# A nanobody against a small zinc finger protein

An arginine on one of the target's strands stood out at this site, a positive charge facing both an acid and another arginine on the binder. The target was a small CPxCG-related zinc finger protein from Sporichthya, possibly just one domain of it, and the binder was a 121-residue nanobody. Every structure and binding outcome here was estimated by computation, and none was measured.

The target sequence: MIEPESRAEPAPVKVTCPDCGHVRVAPTDLRLVVVEAPGSSFYVFLCPGCEKRVRREVTKDVAGALLARRVPAVRSVGGG

The starting nanobody: QVQLVESGGGLVQAGGSLRLSCAASGYTSSIRDMGWFRQAPGKEREGVAAMLLRIGEPLYADSVKGRFTISRDKGKNTVYLQMDSLKPEDTATYYCAANTGGYDYNDFDQWGQGTQVTVSS

Predicted structure:
């Protein structure tokens, strides 16, 4: 009889900080802001290397991939 | 359960300022985001501003950028909306809202009763 295993923490996501270069963050440490066209979606995080807030625009394909990685999302408030 | 209580609404002349407050109580450890929405008569409710609490990142509707500022008290579950350069078009009932969902939920699911803001010309 096989018991279900506990779900492991989601794998880290590689993201880019302008000051630190590529850094890895847990999906729960990212926030995806979904913007309806014609605007662009973006993600935000606190860089683990320099502690600055980082905002990066992403394509719809990248936003979809982040959603599939269970990055928490919120719809943008108005316009954009 | 989370309870949200707004305050600070009122009547103000165009060009004036108001500051709204929203205090959260109850199971506040579940709150991921807090924000402000508004609804004018005959219109759909629209987002105004939100604070992504873990990151400290504010979000604004285009119509209020540069005029409104969302902030929070450190260590408290209270957010504020500073509204400057108010226009008659800002007249609405303003609602505080909180997002308490899990990883798969992105909607604001807790709502206050609202506070009226009226901007006279």
């Amino acid at each position: 009889m096989i018991e279900p295993e506990s779900r492991a923490e989601p794998a880290p996501v590689k993201v880019t900080c302008p000051d630190c270069g590529h850094v890895r963050v847990a999906p729960t440490d990212l926030r995806l802001v979904v913007v309806e066209a014609p605007g662009s979606s973006f993600y935000v995080f606190l860089c683990p290397g320099c502690e600055k807030r980082v905002r990066r625009e992403v394509t719809k394909d990248v936003a979809g991939a982040l959603l599939a990685r269970r990055v928490p999302a919120v719809r943008s408030v108005g316009g954009g | 359960q989370v309870q949200l209580v707004e305050s600070g609404g009122g009547l103000v002349q165009a060009g004036g300022s108001l500051r709204l407050s929203c205090a959260a109580s109850g199971y506040t450890s579940s709150i991921r985001d807090m924000g402000w929405f508004r609804q004018a008569p005959g219109k759909e409710r629209e987002g105004v501003a939100a604070m992504l609490l873990r990151i400290g990142e504010p979000l604004y509707a285009d119509s209020v950028k540069g005029r409104f500022t969302i902030s929070r008290d450190k260590g408290k579950n209270t957010v504020y909306l500073q509204m400057d350069s108010l226009k008659p078009e800002d007249t609405a009932t303003y609602y505080c809202a909180a997002n308490t969902g899990g990883y798969d939920y992105n909607d604001f699911d807790q709502w206050g009763q609202g506070t009226q803001v009226t901007v006279s010309s």

Numbering runs sequentially along each chain, without an antibody numbering scheme. That arginine was target Arg31, and it met the binder's CDR1 loop. CDR2 lay across the strands bearing target Val44 and Arg53, while CDR3 reached target Ala73 to Arg75. At each step, a script made substitutions in the binder, always starting from the incumbent, the best design so far.

## Target Arg31 and the neighbouring strands

The first step changed Asp33 to Tyr, Leu59 to Tyr and Asp104 to Thr. Asp33 had formed a salt bridge with target Arg31, Leu59 had rested on target Val33 and Phe42, and Asp104 had no steady partner. With these applied, predicted binding weakened sharply. No reliable complex emerged, and the lost charge pair was only one possible cause. The starting design stayed.

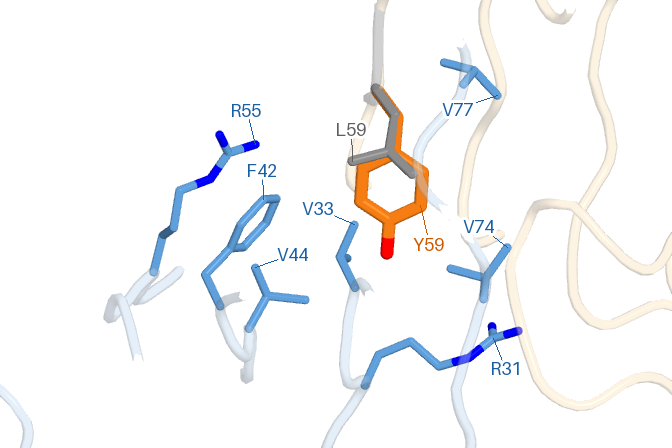
Leu59 to Tyr, overlaid on the earlier pose near target Val33 and Phe42, with the old side chain gray, the new one orange and target residues blue. Throughout, dashed lines are the polar contacts of just the one model drawn; the description keeps to bonds found in a majority of the models.

Next came Asp33 to Glu, Gly56 to Leu and Phe108 to Arg. Besides the bridge from Asp33, these positions had offered only glancing contacts, Gly56 with target Arg53 and Phe108 with target Val74. According to the prediction, the variant was worse at holding the target, and it was dropped. Its placement was uncertain. Keeping an acid at 33 had not sufficed, though either companion substitution could have been responsible.

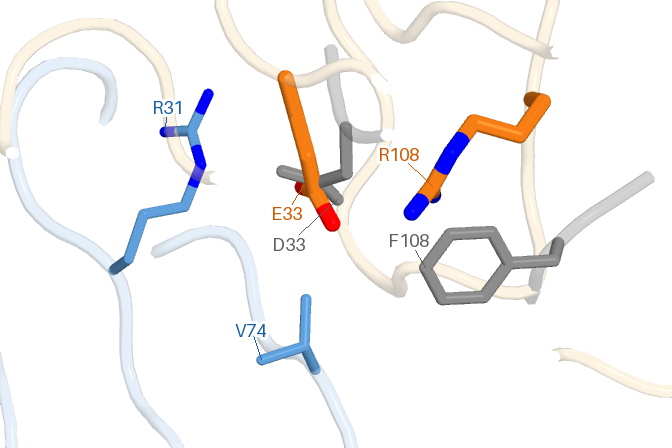
Asp33 to Glu and Phe108 to Arg, with target Arg31 and Val74.

Glu57 to Tyr replaced a CDR2 residue that lay against target Val44 and made salt bridges with target Arg53 and Arg55. This was a predicted gain for binding, and it became the incumbent. The tyrosine packed against the same residues. An aromatic ring can cover a valine and lie along arginine side chains, which plausibly repaid the loss of exposed charge pairs.

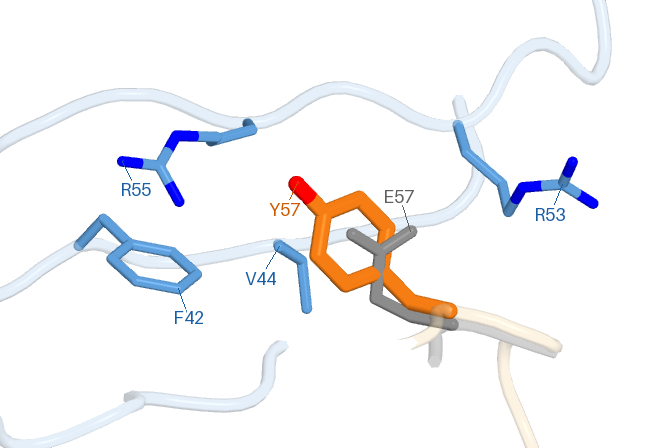
Glu57 to Tyr among target Phe42, Val44, Arg53 and Arg55.

The following step combined Arg32 to Leu, Leu52 to Phe and Tyr105 to Ser. Arg32 had grazed target Arg31 and Pro72, and Leu52 had leaned on target Arg31. Tyr105 had covered target Val34 and Ala73 to Arg75, hydrogen bonding to the last. The model expected binding to fall, so the incumbent stayed. Phe52 added contacts with target Val33, Val44 and Val74, but Ser105 found no steady partner, and binder Asp107 lost its salt bridge with target Arg75. The CDR3 losses may have outweighed the extra packing.

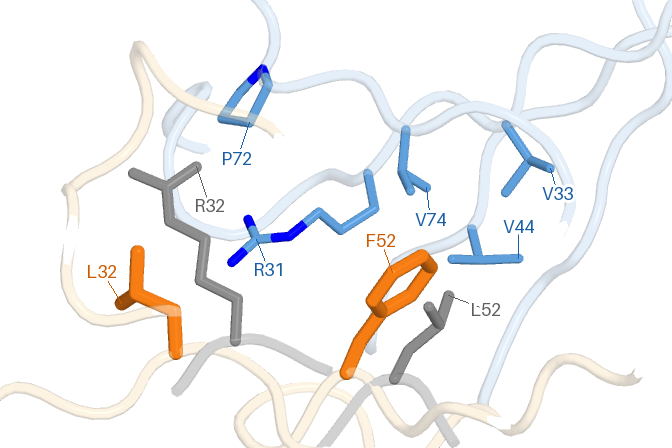
Leu52 to Phe and Arg32 to Leu, near target Arg31, Val33, Val44 and Pro72.

## The Arg70 edge and the central strands

Tyr103 to Trp enlarged a CDR3 residue that only brushed target Arg70. With the tryptophan present, the predicted hold stayed about the same. The larger ring did settle against that arginine, but the contact apparently added little, and Tyr103 was kept.

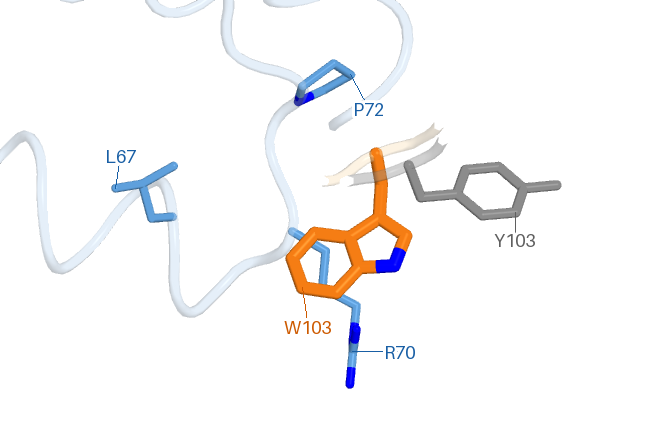
Tyr103 to Trp beside target Leu67, Arg70 and Pro72.

Then came Arg32 to Lys, Asp33 to Trp and Tyr57 to Ile, altering the light CDR1 contacts, the bridge to target Arg31 and the ring over target Val44, Arg53 and Arg55. Once these were applied, modelled binding weakened greatly, and the set was discarded. The binder could not be placed with confidence. Losing either the acid or the ring might have explained it.

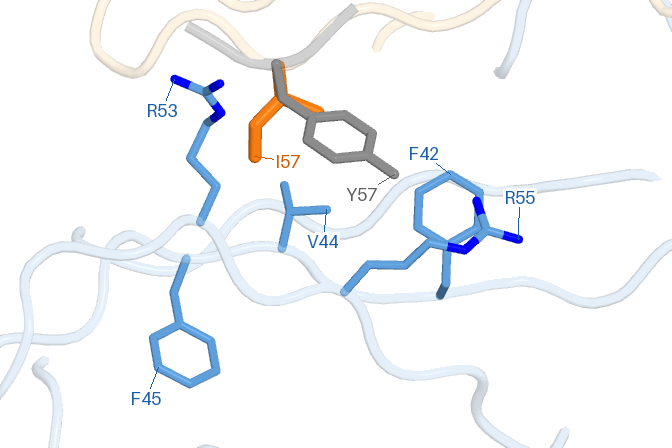
Tyr57 to Ile, overlaid on the earlier pose by target Val44, Arg53 and Arg55.

Asp33 to Trp was then tried alone, again replacing the partner of target Arg31. The prediction made this binder far worse at holding the target, with no dependable pose, and Asp33 stayed. So this substitution was damaging by itself, probably because it removed the countercharge and put bulk where a short side chain had fitted.

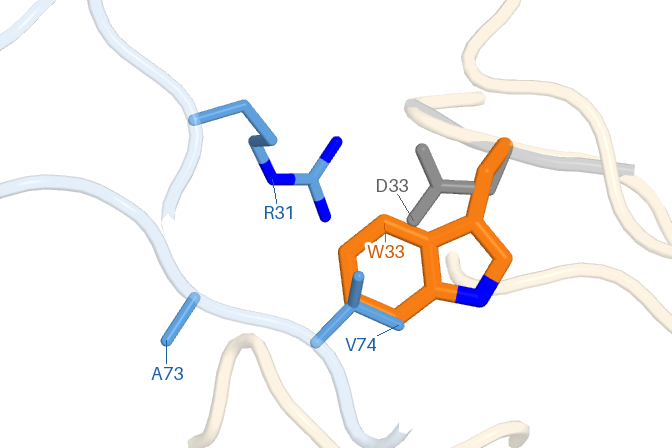
Asp33 to Trp, overlaid on the earlier pose near target Arg31, Ala73 and Val74.

Arg32 to Asn, Tyr57 to Arg and Tyr103 to Phe followed. Of the old residues, only Tyr57 had packed closely, on target Val44, Arg53 and Arg55. The combination was a large predicted loss for binding and was rejected. No convincing complex formed. A positive charge facing target arginines was a natural suspect, although it was not tested alone.

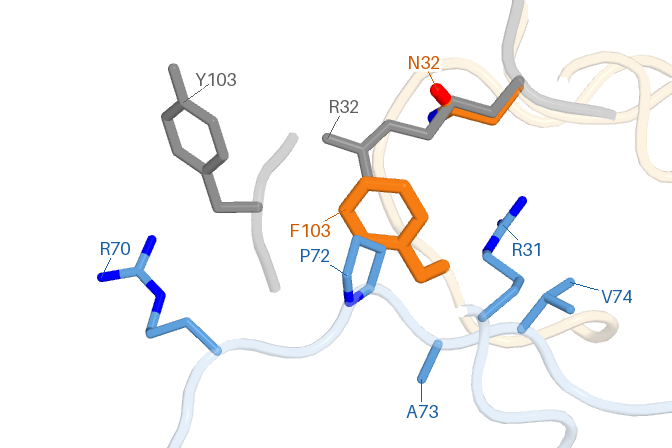
Tyr103 to Phe and Arg32 to Asn, overlaid on the earlier pose near target Arg31, Arg70 and Pro72.

Ile55 to Ser shortened a CDR2 side chain seated on target Val44, Phe45 and Arg53. The model expected binding to fall steeply, and Ile55 was retained. The pose became unreliable, suggesting that this patch needed nonpolar cover that a small hydroxyl side chain could not give.

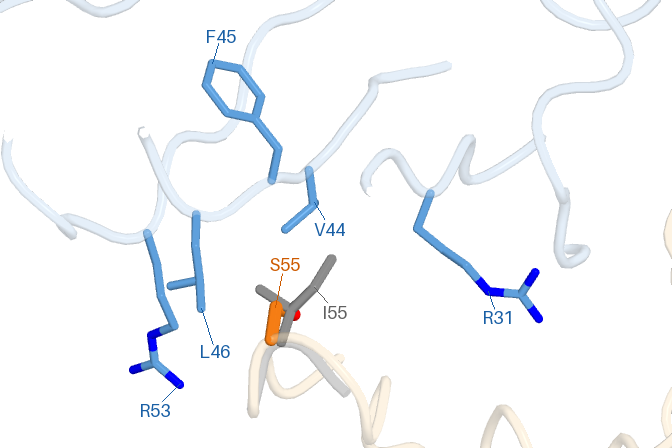
Ile55 to Ser by target Val44, Phe45 and Arg53.

## Around target Ala73 and Phe42

The next step changed Asn99 to Gln, Tyr103 to His and Tyr105 to Arg, all in CDR3. Asn99 had skimmed target Arg31, Ala73 and Val74, Tyr103 had brushed target Arg70, and Tyr105 had packed broadly around target Val74. With all three present, the computed hold was essentially unchanged, and the incumbent remained. Gln99 hydrogen bonded to target Arg31 and the Ala73 backbone, and His103 to target Arg70, while Arg105 merely grazed target Ala73. New polar contacts may have balanced the lost packing.

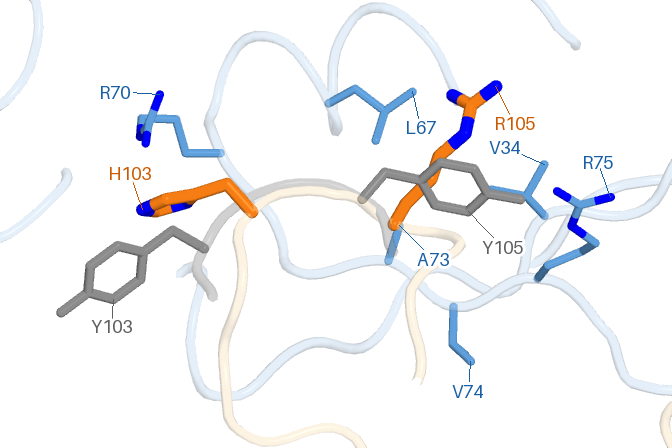
Tyr105 to Arg and Tyr103 to His, with target Val34, Arg70 and Ala73 to Arg75.

Leu59 to Lys altered the residue lying on target Val33 and Phe42. When it was applied, predicted binding weakened drastically, so the leucine stayed. There was no trustworthy pose to inspect, but a charged amine would be expected to sit poorly on such a greasy patch.

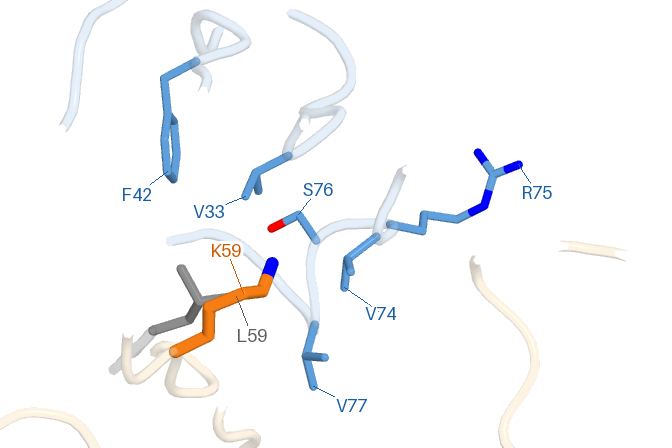
Leu59 to Lys near target Val33, Phe42 and Val77.

Tyr103 to Leu removed the ring that brushed target Arg70. By the prediction, the binder was no better or worse at holding the target, and the substitution was not adopted. Leu103 made no steady contact, while binder Asn106 settled onto target Ala73. In this incumbent, position 103 seemed to contribute little.

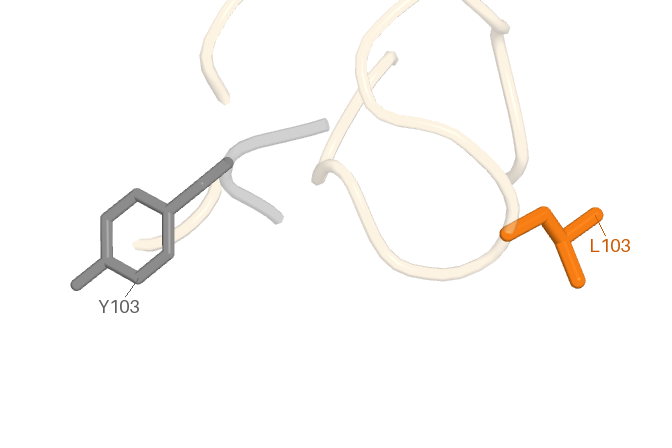
Tyr103 to Leu, with the old binder overlaid on the new pose and no target residue close enough to draw.

## The CDR2 turn and the CDR3 loop

Arg54 to Lys, Gly56 to Tyr and Tyr57 to Trp came together. Arg54 had paired with target Asp29, Gly56 had grazed target Arg53, and Tyr57 had covered target Val44, Arg53 and Arg55. This was a heavy predicted loss for binding, and it was set aside. Yet Lys54 kept the salt bridge, Trp57 kept the packing, and the Tyr56 backbone hydrogen bonded to target Arg53. Binder Ile55 slipped off target Phe45 and binder Tyr105 off target Ala73, but the contacts hardly explained so large a drop.

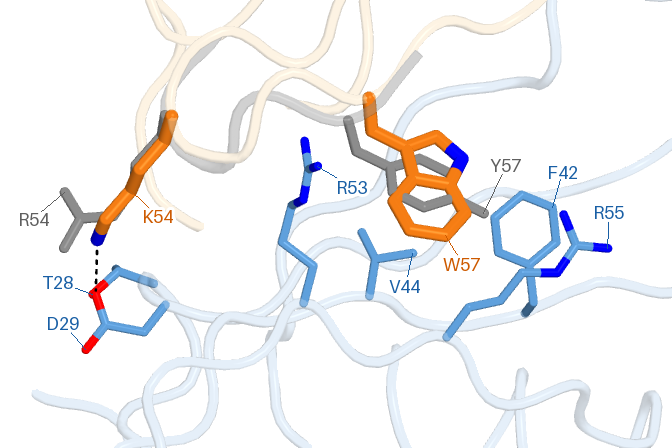
Tyr57 to Trp and Arg54 to Lys, with target Asp29, Val44, Arg53 and Arg55.

Another step brought Ile55 to Trp, Asp104 to Gly and Asn106 to Arg. Ile55 had sat on target Val44, Phe45 and Arg53, whereas Asp104 had only skimmed target Arg70, and Asn106 target Ala73 to Arg75. The model expected binding to rise, and all three entered the incumbent. Trp55 kept the old contacts, extended over target Asp29, Leu30 and Arg31, and made a backbone hydrogen bond to target Arg53. Gly104 paired backbone to backbone with target Arg70 and Ala73, as Arg106 did with Ala73. Binder Tyr103 now reached target Glu9 and Pro10. Broader cover and a closer CDR3 could both have helped, and their shares were not separated.

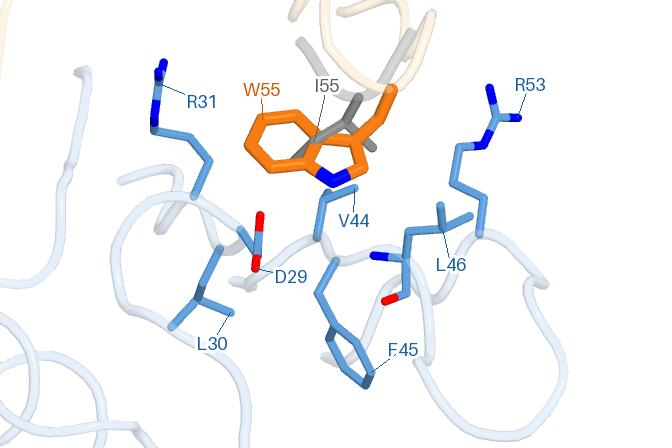
Ile55 to Trp among target Asp29 to Arg31, Val44, Phe45 and Arg53.

Phe108 to Tyr added a hydroxyl to a ring that by now rested on target Val74. With it present, the predicted hold tightened, giving a new incumbent. Tyr108 stayed on that valine, and the differences lay elsewhere. Binder Phe37, Leu52 and Asn99 gained packing on target Arg75, Val33 and Val74, respectively. Binder Leu59 left target Val33, and binder Tyr105 lost its hydrogen bond to target Arg75. A subtle reseating seemed the likeliest reason.

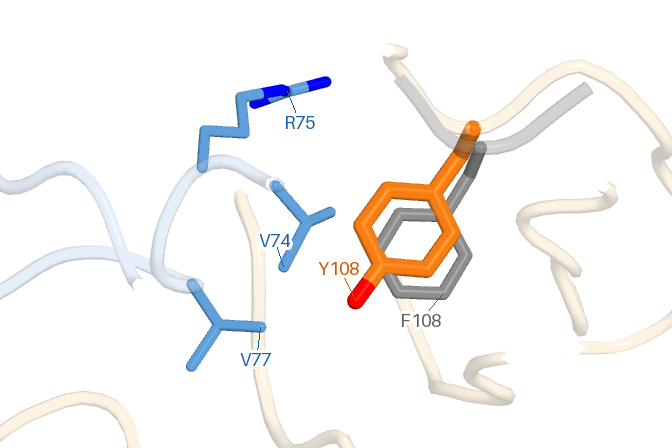
Phe108 to Tyr near target Val74, Arg75 and Val77.

Next were Arg32 to Glu, Trp55 to Arg and Tyr103 to Asn. Arg32 had packed on target Arg31, Trp55 had spanned the central strands, and Tyr103 had come to touch target Glu9, Pro10, Pro27, Thr28, Arg70 and Pro72. With these applied, computed binding weakened severely, and the variant was dropped. No credible pose remained. Removing two well-packed rings probably cost more than an extra acid near target Arg31 could return.

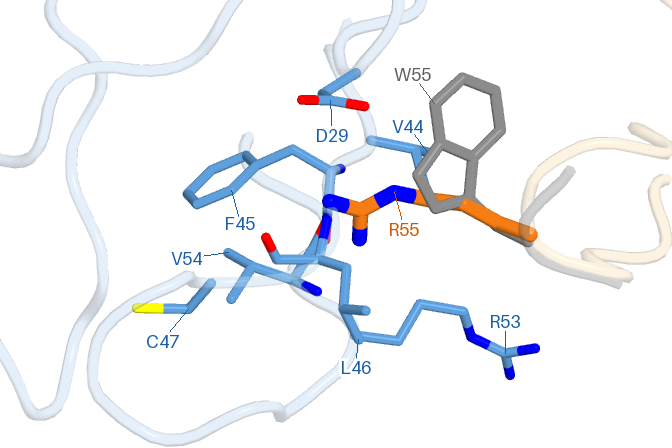
Trp55 to Arg, overlaid on the earlier pose near target Asp29, Val44, Phe45 and Arg53.

## Target Val33 and Val74

Leu52 to Tyr replaced a side chain nestled against target Arg31, Val33 and Val44. According to the prediction, it made the binder much worse at holding the target, and Leu52 stayed. The tyrosine hydrogen bonded to the backbone of target Thr28 but left both valines. Binder Trp55 lost target Leu30 and Arg31, and binder Gly56 lost its backbone bond to target Arg53. The larger ring appeared to unseat its neighbours.

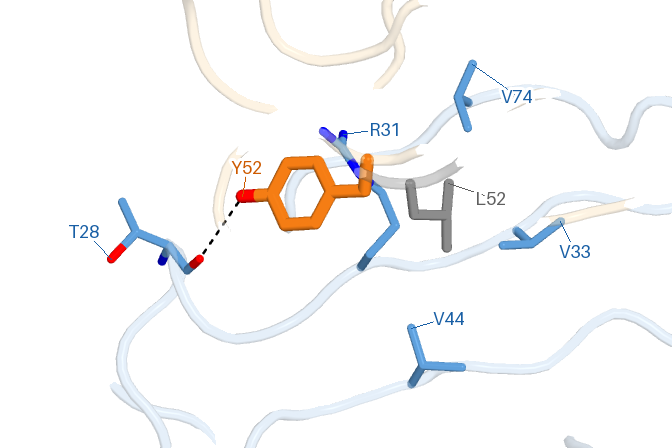
Leu52 to Tyr with target Thr28, Arg31, Val33 and Val44.

Arg32 to Pro, Gly104 to Asn and Tyr105 to Ile changed the packing on target Arg31, the backbone pairing with target Arg70 and Ala73, and the ring over target Val34 and Ala73 to Arg75. Together they were a major predicted loss for binding and were not kept. Pro32 and Ile105 made only faint contacts, and Asn104 had no steady ones. The loop may have needed glycine's flexibility to lie so close, though no substitution was isolated.

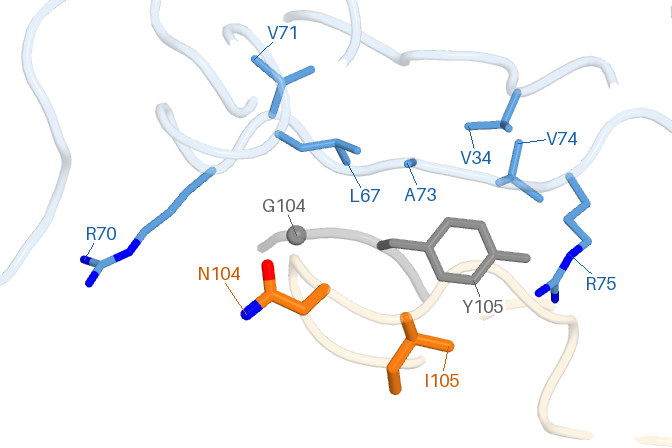
Tyr105 to Ile and Gly104 to Asn, near target Val34, Arg70 and Ala73 to Arg75.

Ala50 to Gly, Leu59 to Met and Tyr108 to Pro altered a light contact with target Val77 and packing on target Phe42 and Val74, respectively. The model expected binding to fall, and the incumbent stood. Gly50 still grazed target Val77, Met59 traded target Phe42 for Val33, and Pro108 lost steady contact. The packing gained alongside Tyr108 also vanished, which suggested that the ring had supported its surroundings.

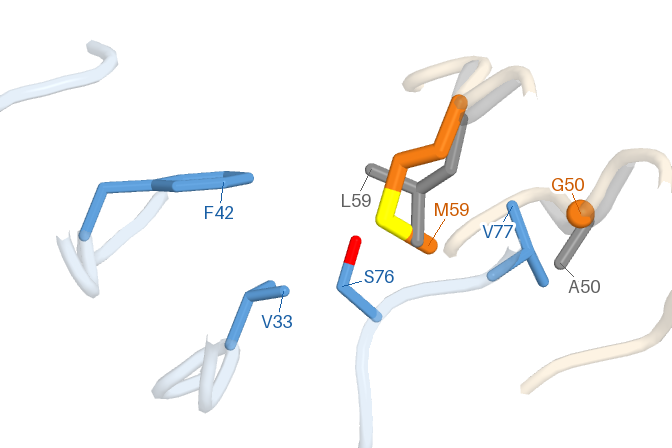
Leu59 to Met and Ala50 to Gly, near target Val33, Phe42 and Val77.

## What the target wants

The best design carried Ile55 to Trp, Glu57 to Tyr, Asp104 to Gly, Asn106 to Arg and Phe108 to Tyr. It had a confidently modelled interface and was predicted to bind far better than the start.

Its sequence: QVQLVESGGGLVQAGGSLRLSCAASGYTSSIRDMGWFRQAPGKEREGVAAMLLRWGYPLYADSVKGRFTISRDKGKNTVYLQMDSLKPEDTATYYCAANTGGYGYRDYDQWGQGTQVTVSS

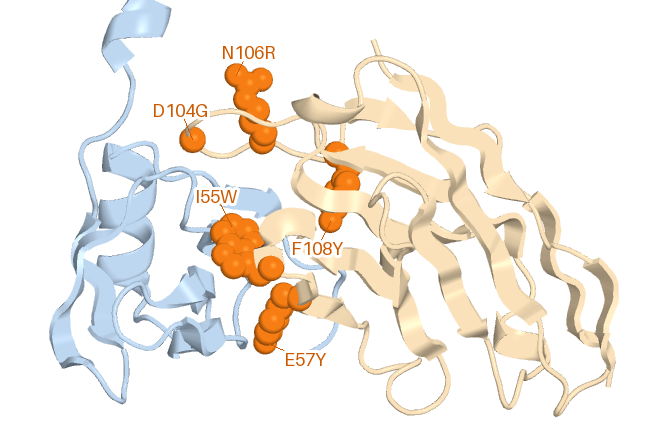
The final complex, with the target pale blue, the binder pale orange and the side chains that differ from the start as orange spheres.

The predictions favored a short acid at binder position 33, facing target Arg31, and broad nonpolar cover from CDR2. That meant tryptophan at 55 over target Val44 and Phe45, tyrosine at 57 against target Arg53 and Arg55, and leucines at 52 and 59 on target Val33 and Phe42, respectively. Binder Arg54 and Asp107 kept salt bridges with target Asp29 and Arg75, though neither was tested alone.

In CDR3, the predictions favored close backbone pairing around target Ala73, seen with Gly104 and Arg106, and tyrosine at 108 on target Val74. Tyr105 packed broadly but was replaced without net cost in one combination. Position 103 was tolerant before it became more widely engaged.

The clearest things to avoid were tryptophan at 33, tyrosine at 52, serine at 55 and lysine at 59, each a large predicted loss alone. Although this surface was rich in arginines, the predictions favored meeting them with a few well-placed acids and otherwise with closely fitting rings and nonpolar side chains.